Designing a minibinder against a hemerythrin domain-containing protein from Tistrella

Target sequence: MSEIDGLLSMIESRYHPIPIDRLPAIVGLAETVYALCHDHPSHPARLIEALMRLQDLLTARIRTEAGILFPLIRIGGSPVVAEMVARLRIDQGVAAGQLDDIGAMTGGFRPPADASPSWRALYLALAGLADSLAEYDRVMTDRLFPLIGS

Starting minibinder: MSAESVRAILDAVAEVLEGRDYESVKRSLPEDEREGFRQVYAAVAKKRAGKDPLDVAAYVRDVADLF

Structure prediction before any mutation:
Amino acid sequence: MSEIDGLLSMIESRYHPIPIDRLPAIVGLAETVYALCHDHPSHPARLIEALMRLQDLLTARIRTEAGILFPLIRIGGSPVVAEMVARLRIDQGVAAGQLDDIGAMTGGFRPPADASPSWRALYLALAGLADSLAEYDRVMTDRLFPLIGS
Amino acid sequence: MSAESVRAILDAVAEVLEGRDYESVKRSLPEDEREGFRQVYAAVAKKRAGKDPLDVAAYVRDVADLF
């Protein structure tokens, strides 16, 4: 009981802010790099579009988790929980695919040798985002889902 | 419970928040969905206490659309 509450609170504090704070900041940086560098042959033309799709995916996930799933867990569960978990596992796969696409279009987050400081900062932030989202998925899959008896 | 049942439960919870009578909405659901409806409504009400019911309903409908 307290282990689950602590885990939910950690998820809400560490991962749920990503589409609210971190990802909008990264989109803003991507817009700056586009404005300054879009003519560069290595510039990933579809990066902003991919980030916006990722933001939409994460926003929907967090609404499900924070708004309904976690409250249901806190009141002792529900038959509804299993189907919500099944949906979230599908969403994890879709988001992971979107991150793979971002990795591919950025050459594995490797900026060109002549990249500006803002371009280098963007790719560092993207690599950090990818790491954080992988950790979030592992926490959900390896820690939370087993505790709620899916 | 199917994704379709979860969507129906979430839509029903939103209808109550939008002003429909709780017992009327509950009775409109198949018997096997009524406990899930009660549980989701209780969880949402506890989480969103003090919030505008229409804003909460819109939130719930956004989640329902995922199923």

Every structure and binding effect described here comes from computation, and none has been measured.

1. Each mutant is compared with the reference, the best design so far, which at first is the starting sequence. Binder V63, in helix 4, rests against target R63, T64 and I68. How does V63→T fare? Result: It ranks worse. The threonine keeps target T64 and I68 but loses R63, as does binder Y59, and binder M1 leaves target P79. Threonine is shaped like valine, so the likely cost is a hydroxyl where a methyl group suited the packing.

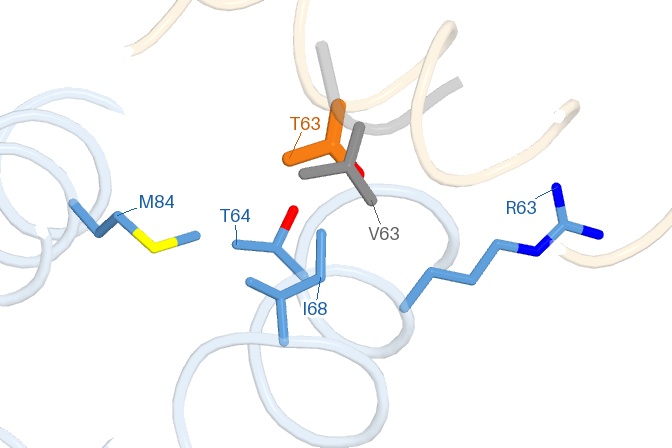
Binder V63→T near target R63, T64, I68 and M84, with the old side chain gray, the new one orange and target residues blue. Throughout, dashed lines are the polar contacts of just the one model drawn; some don't hold up in repeat predictions, and the text doesn't count them.

2. Binder I9, in helix 1, only grazes target V80. What does I9→F do? Result: The replacement is predicted to be very harmful, and no reliable bound arrangement emerges. So light a contact does not explain the loss. Isoleucine may instead help hold the binder's own helices in place.

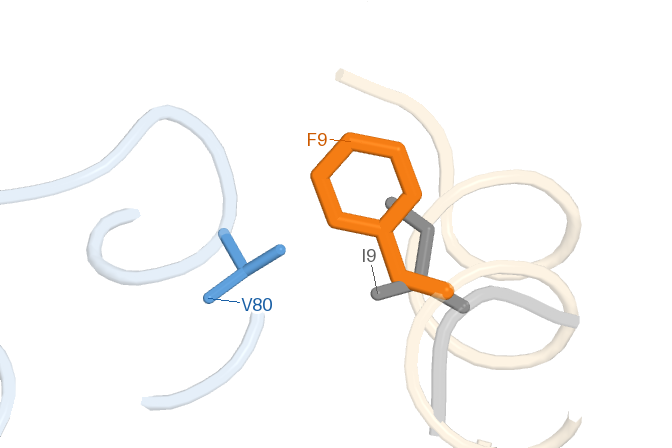
Binder I9→F beside target V80.

3. Binder V40, in helix 3, lies against target L72 and V80. Binder Y59, in helix 4, contacts target R63 and G67 and hydrogen-bonds to their backbone, while binder F67, at the chain's end, covers target E83, M84 and R87. What follows from V40→N, Y59→W and F67→D? Result: The mutant ranks far worse and cannot be placed on the target with confidence. Two nonpolar side chains turn polar and the tyrosine hydroxyl disappears, any of which could be responsible.

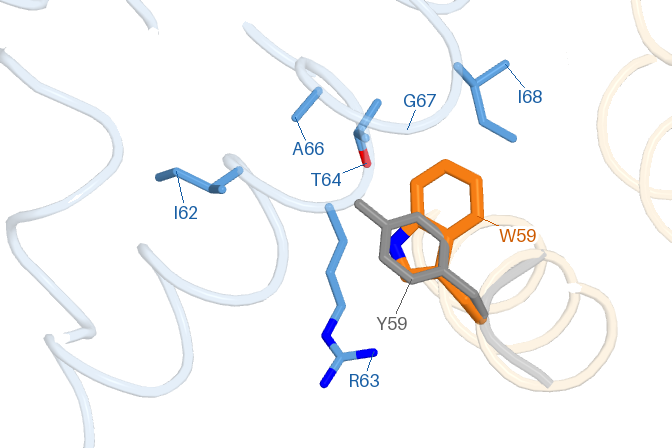
Binder Y59→W near target R63, G67 and I68, with the mutant laid onto the earlier design's pose.

4. At the binder's N-terminus, M1 touches target P79 and V80, A3 meets target E83, and I9 brushes target V80. How do M1→E, A3→Q and I9→Y compare with the reference? Result: Together they rank much worse. E1 retains only target P79, Q3 skims target E83 and R87, and binder F67 loses target E83. Y9 does settle against target V80, but that gain probably cannot offset the looser fit around it.

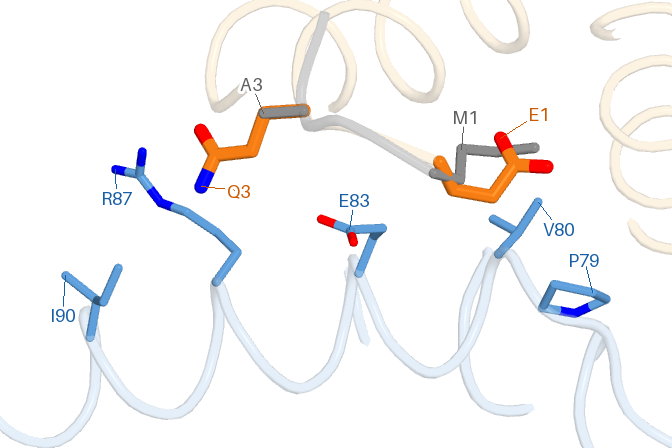
Binder M1→E and A3→Q near target P79, V80, E83 and R87.

5. Binder K47, in helix 3, leans on target P71, binder I9 lies at the edge of target V80, and binder F67 sits on target E83, M84 and R87. What is the effect of I9→L, K47→H and F67→K? Result: The combination is predicted to be severely harmful, leaving no trustworthy model of the complex. Trading an aromatic ring for a positive charge near target R87 is one plausible cause, though no replacement here is tested alone.

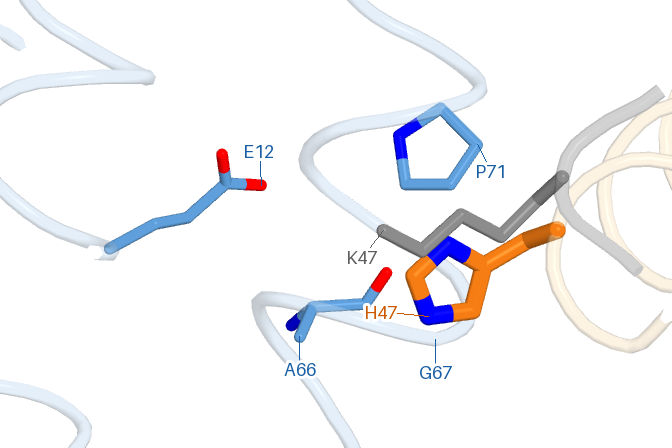
Binder K47→H near target E12, A66, G67 and P71.

6. Binder K47 contacts target P71. In helix 4, binder D62 forms a salt bridge with target R63, and binder L66 touches target A60 while its backbone hydrogen-bonds to target R87. Where do K47→Q, D62→E and L66→V rank? Result: They rank better, and this mutant becomes the reference. Q47 stays on target P71, and E62 keeps the salt bridge while also lying against target R63. V66 gives up target A60 but retains the backbone bond. Binder M1 loses target P79, and binder Y59 loses its bond to target G67. Glutamate's longer reach may help, but the credit belongs to the three replacements jointly.

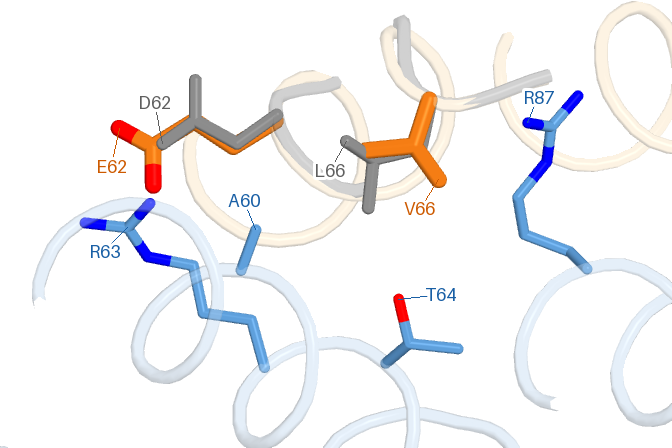
Binder L66→V and D62→E near target A60, R63, T64 and R87.

7. In the new reference, binder I9 still makes only glancing contact with target V80. How does I9→T perform? Result: It is predicted to be harmful. T9 has no lasting contact with the target. Binder M1 regains target P79, but binder E62 no longer nestles against target R63, and binder V66 loses its bond to target R87. Such distant changes suggest that isoleucine's size and shape help position the binder as a whole.

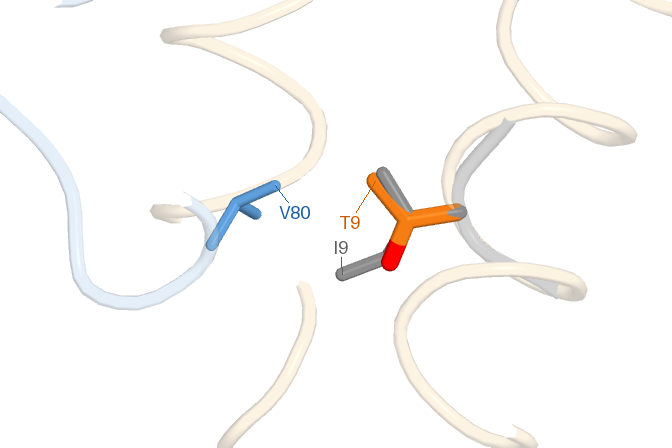
Binder I9→T beside target V80.

8. Binder A3 rests on target E83, binder I9 grazes target V80, and the backbone of binder V66 bonds to target R87. What happens with A3→G, I9→H and V66→L? Result: This mutant ranks far worse. G3 hardly reaches target E83, H9 remains marginal, and L66 recovers target A60 without the backbone bond. Binder M1 picks up target P79, while binder L10 loses target M84 and binder E62 loosens against target R63. Leucine 66 was present in the starting design, so suspicion falls more on helix 1, which glycine and histidine could both unsettle.

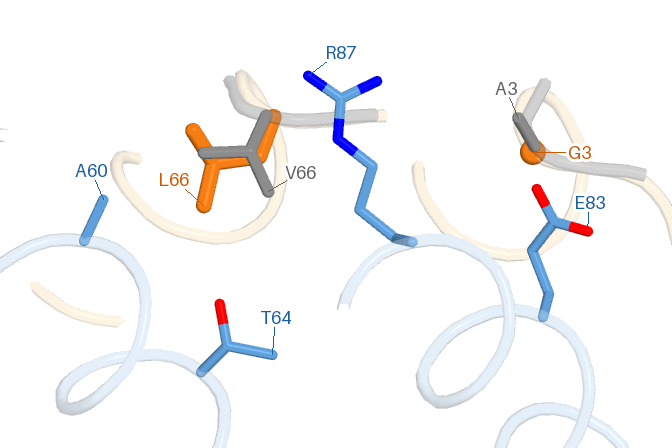
Binder V66→L and A3→G near target A60, T64, E83 and R87.

9. Binder V6, in helix 1, meets target V80 and E83. Binder A43, in helix 3, fits against target P71, L72 and I75, and binder V63 against target R63, T64 and I68. What comes of V6→T, A43→G and V63→L? Result: The set is predicted to be very harmful, with no dependable binding pose. Adding a hydroxyl, removing a methyl group and reshaping a branched side chain probably disturb several close fits at once.

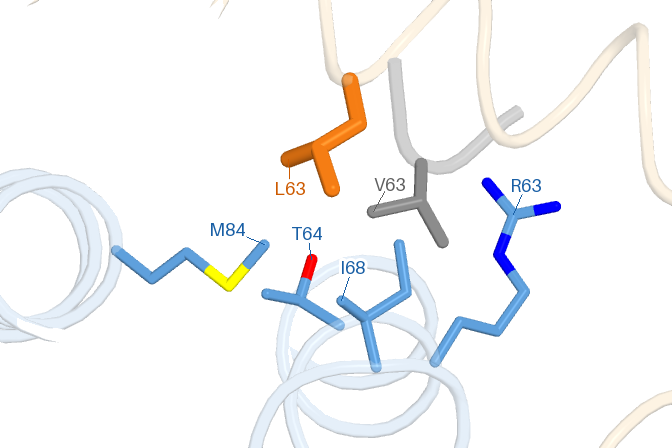
Binder V63→L near target R63, T64, I68 and M84.

10. Binder A3 touches target E83, binder A43 contacts target P71, L72 and I75, and binder V60, in helix 4, just reaches target I68. How do A3→P, A43→P and V60→I fare? Result: They rank much worse. P3 keeps target E83 and I60 gains firmer contact with target I68, but P43 loses target L72. Proline lacks the amide hydrogen that helical bonding needs, so distortion of helix 3 is a reasonable, though unisolated, explanation.

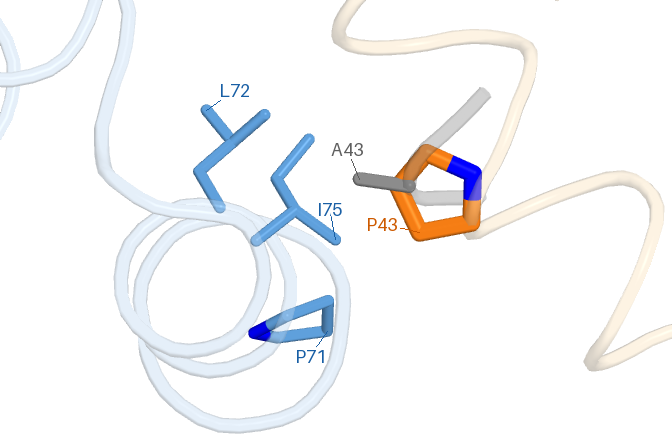
Binder A43→P near target P71, L72 and I75.

11. Binder V40 sits on target L72 and V80, binder V44 in the same helix brushes target G67 and I68, and binder E62 pairs with target R63. What do V40→A, V44→M and E62→V do? Result: They are predicted to be strongly harmful. M44 reaches target I68 and P71, and binder M1 and I9 gain contact with target P79 and V80, respectively. However, A40 scarcely touches target L72, and V62 lies against target R63 with no salt bridge. The added contacts apparently do not repay those losses.

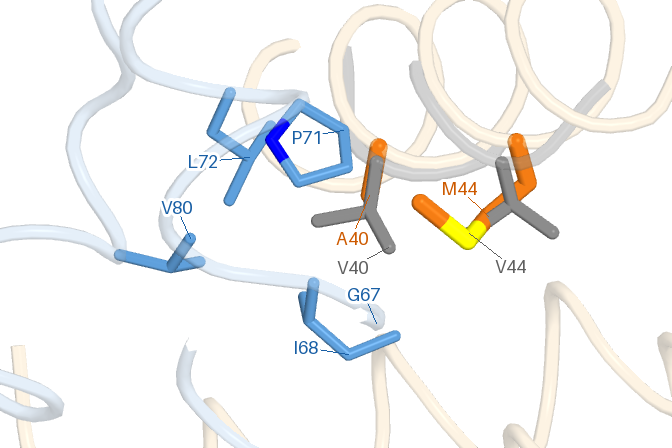
Binder V44→M and V40→A near target G67, I68, P71, L72 and V80.

12. Binder M1 contacts target V80, and binder K46, in helix 3, skims target I75. Binder Y59 lies on target R63 and G67 and hydrogen-bonds to the backbone of the former. What is the outcome of M1→H, K46→R and Y59→F? Result: The mutant ranks far worse. H1 touches target P79 and V80, and R46 only grazes target R74 and I75. F59 keeps the ring contacts but loses the hydrogen bond, and binder E62 fits less closely against target R63. The missing hydroxyl may matter, as may a new arginine beside target R74.

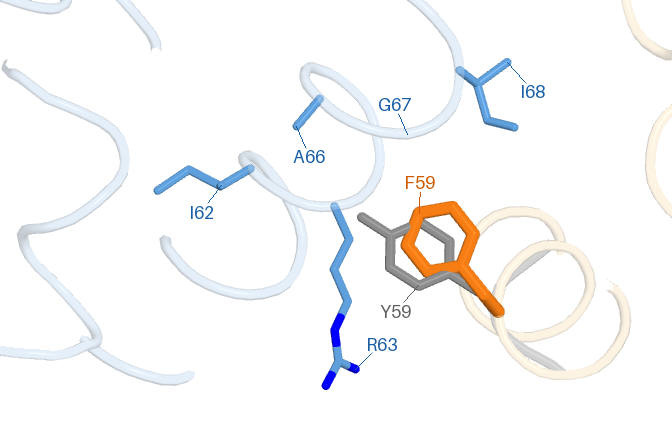
Binder Y59→F near target R63, A66, G67 and I68.

13. Binder V40 occupies the nonpolar patch formed by target L72 and V80. How does V40→I, which adds one carbon, compare? Result: It ranks worse, even though I40 keeps both contacts and adds target I68. The contacts alone do not explain this. The space may already be well matched to valine, making a larger residue awkward.

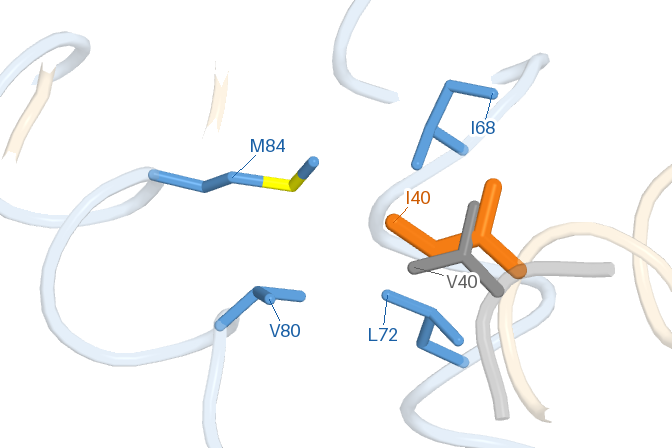
Binder V40→I near target I68, L72, V80 and M84.

14. Binder S2, near the N-terminus, brushes target E83. Binder Q39, in helix 3, touches and hydrogen-bonds to target S78, and binder F67 covers target E83, M84 and R87. What results from S2→W, Q39→F and F67→W? Result: The trio is predicted to be harmful. W2 stays peripheral, F39 touches target S78 without the bond, and W67 keeps the old partners. Binder A3 gains a backbone bond to target E83 and binder V66 reaches target A60, but binder V6, L10 and E62 lose close contact with target V80, M84 and R63, respectively. The larger rings may shift the binder's seating.

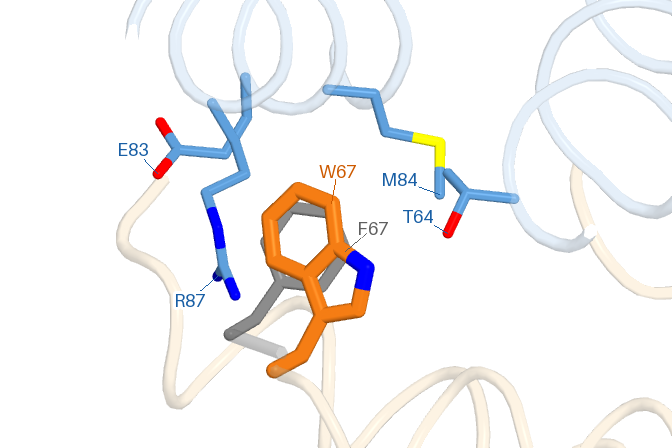
Binder F67→W near target T64, E83, M84 and R87.

15. Binder V40 again starts against target L72 and V80. What does V40→R do? Result: It ranks far worse, and no convincing complex is predicted. A long, charged side chain probably cannot be accommodated against these hydrocarbon surfaces. Mutants with asparagine, alanine or isoleucine here also lost ground, consistent with a need for both valine's size and its nonpolar character.

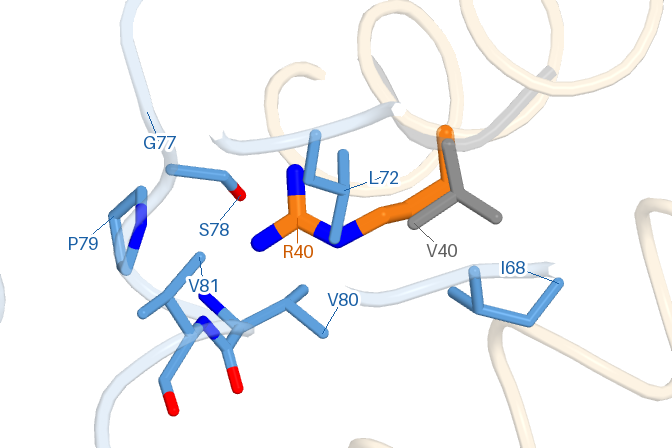
Binder V40→R near target I68, L72, S78 and V80, with the mutant laid onto the earlier design's pose.

16. Binder R48, in helix 3, makes faint contact with target G67. How does R48→F fare? Result: The replacement is predicted to be helpful and is carried into the new reference. F48 lies against target G67, and binder Y59 regains its hydrogen bond to that glycine's backbone, although binder V66 loses its bond to target R87. Glycine leaves the target helix's backbone exposed, which likely gives a flat ring a good surface to rest on.

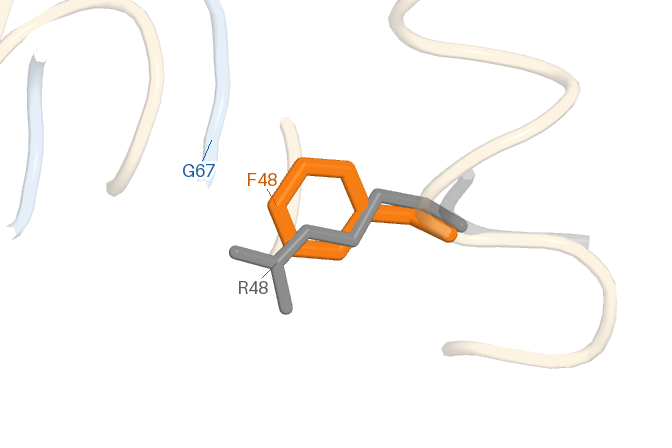
Binder R48→F beside target G67.

17. Binder F48 rests on target G67, binder V66 touches target R87, and binder F67 spans target E83, M84 and R87. Where do F48→Y, V66→G and F67→I rank? Result: They rank much worse. Y48 stays on target G67 and G66 makes a backbone bond to target R87, but I67 retains only that arginine. Binder L10 loses target M84, and binder Y59 loses its bond to target G67. Reduced coverage of target M84 is a plausible cause, though the replacements' effects cannot be separated.

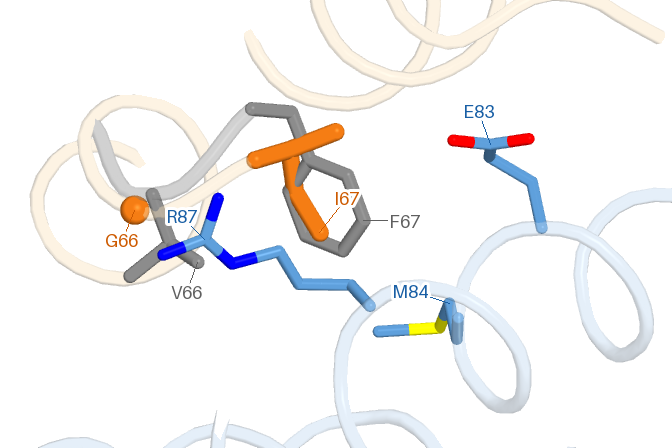
Binder F67→I and V66→G near target E83, M84 and R87.

The best design overall is mutant 16, which carries K47→Q, R48→F, D62→E and L66→V. It ranks far better than the starting design, and its interface is predicted with confidence.

Final sequence: MSAESVRAILDAVAEVLEGRDYESVKRSLPEDEREGFRQVYAAVAKQFAGKDPLDVAAYVREVADVF

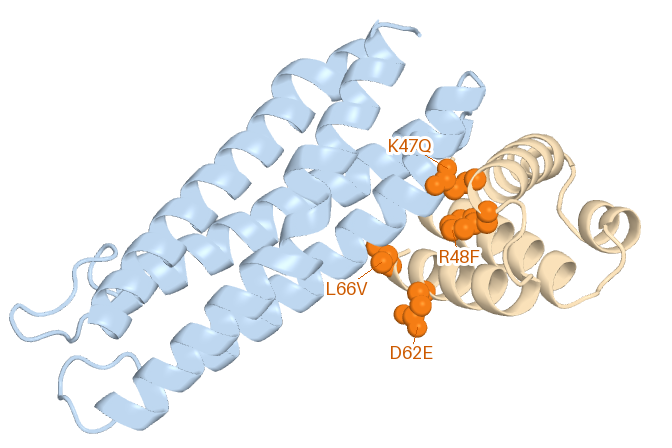
The whole final complex, with the target pale blue, the binder pale orange and side chains that differ from the start as orange spheres.

The predictions favor closely fitted nonpolar side chains over the target's helical surface. Binder V40 covers target L72 and V80, A43 fits against target P71, L72 and I75, and V63 meets target R63, T64 and I68. Binder V6 and L10 extend that cover across target V80, E83, I68 and M84. Aromatic rings are favored at binder F48, over target G67, and at binder F67, over target E83, M84 and R87.

Polar groups are favored where they have partners. In the final model, binder Y59 hydrogen-bonds to the backbone of target R63 and G67, binder Q39 to target S78, and binder Q47 to the backbone of target A66, while binder E62 lies against target R63. Support for these choices is less direct, since they were changed only in combinations.

The predictions argue most clearly against enlarging binder V40 or giving it a charge, making binder V63 polar, and replacing binder I9 despite its slight contact with the target. More tentatively, they disfavor glycine or proline in the contacting helices and loss of the ring at binder position 67. Added contact alone is no guarantee of better predicted binding.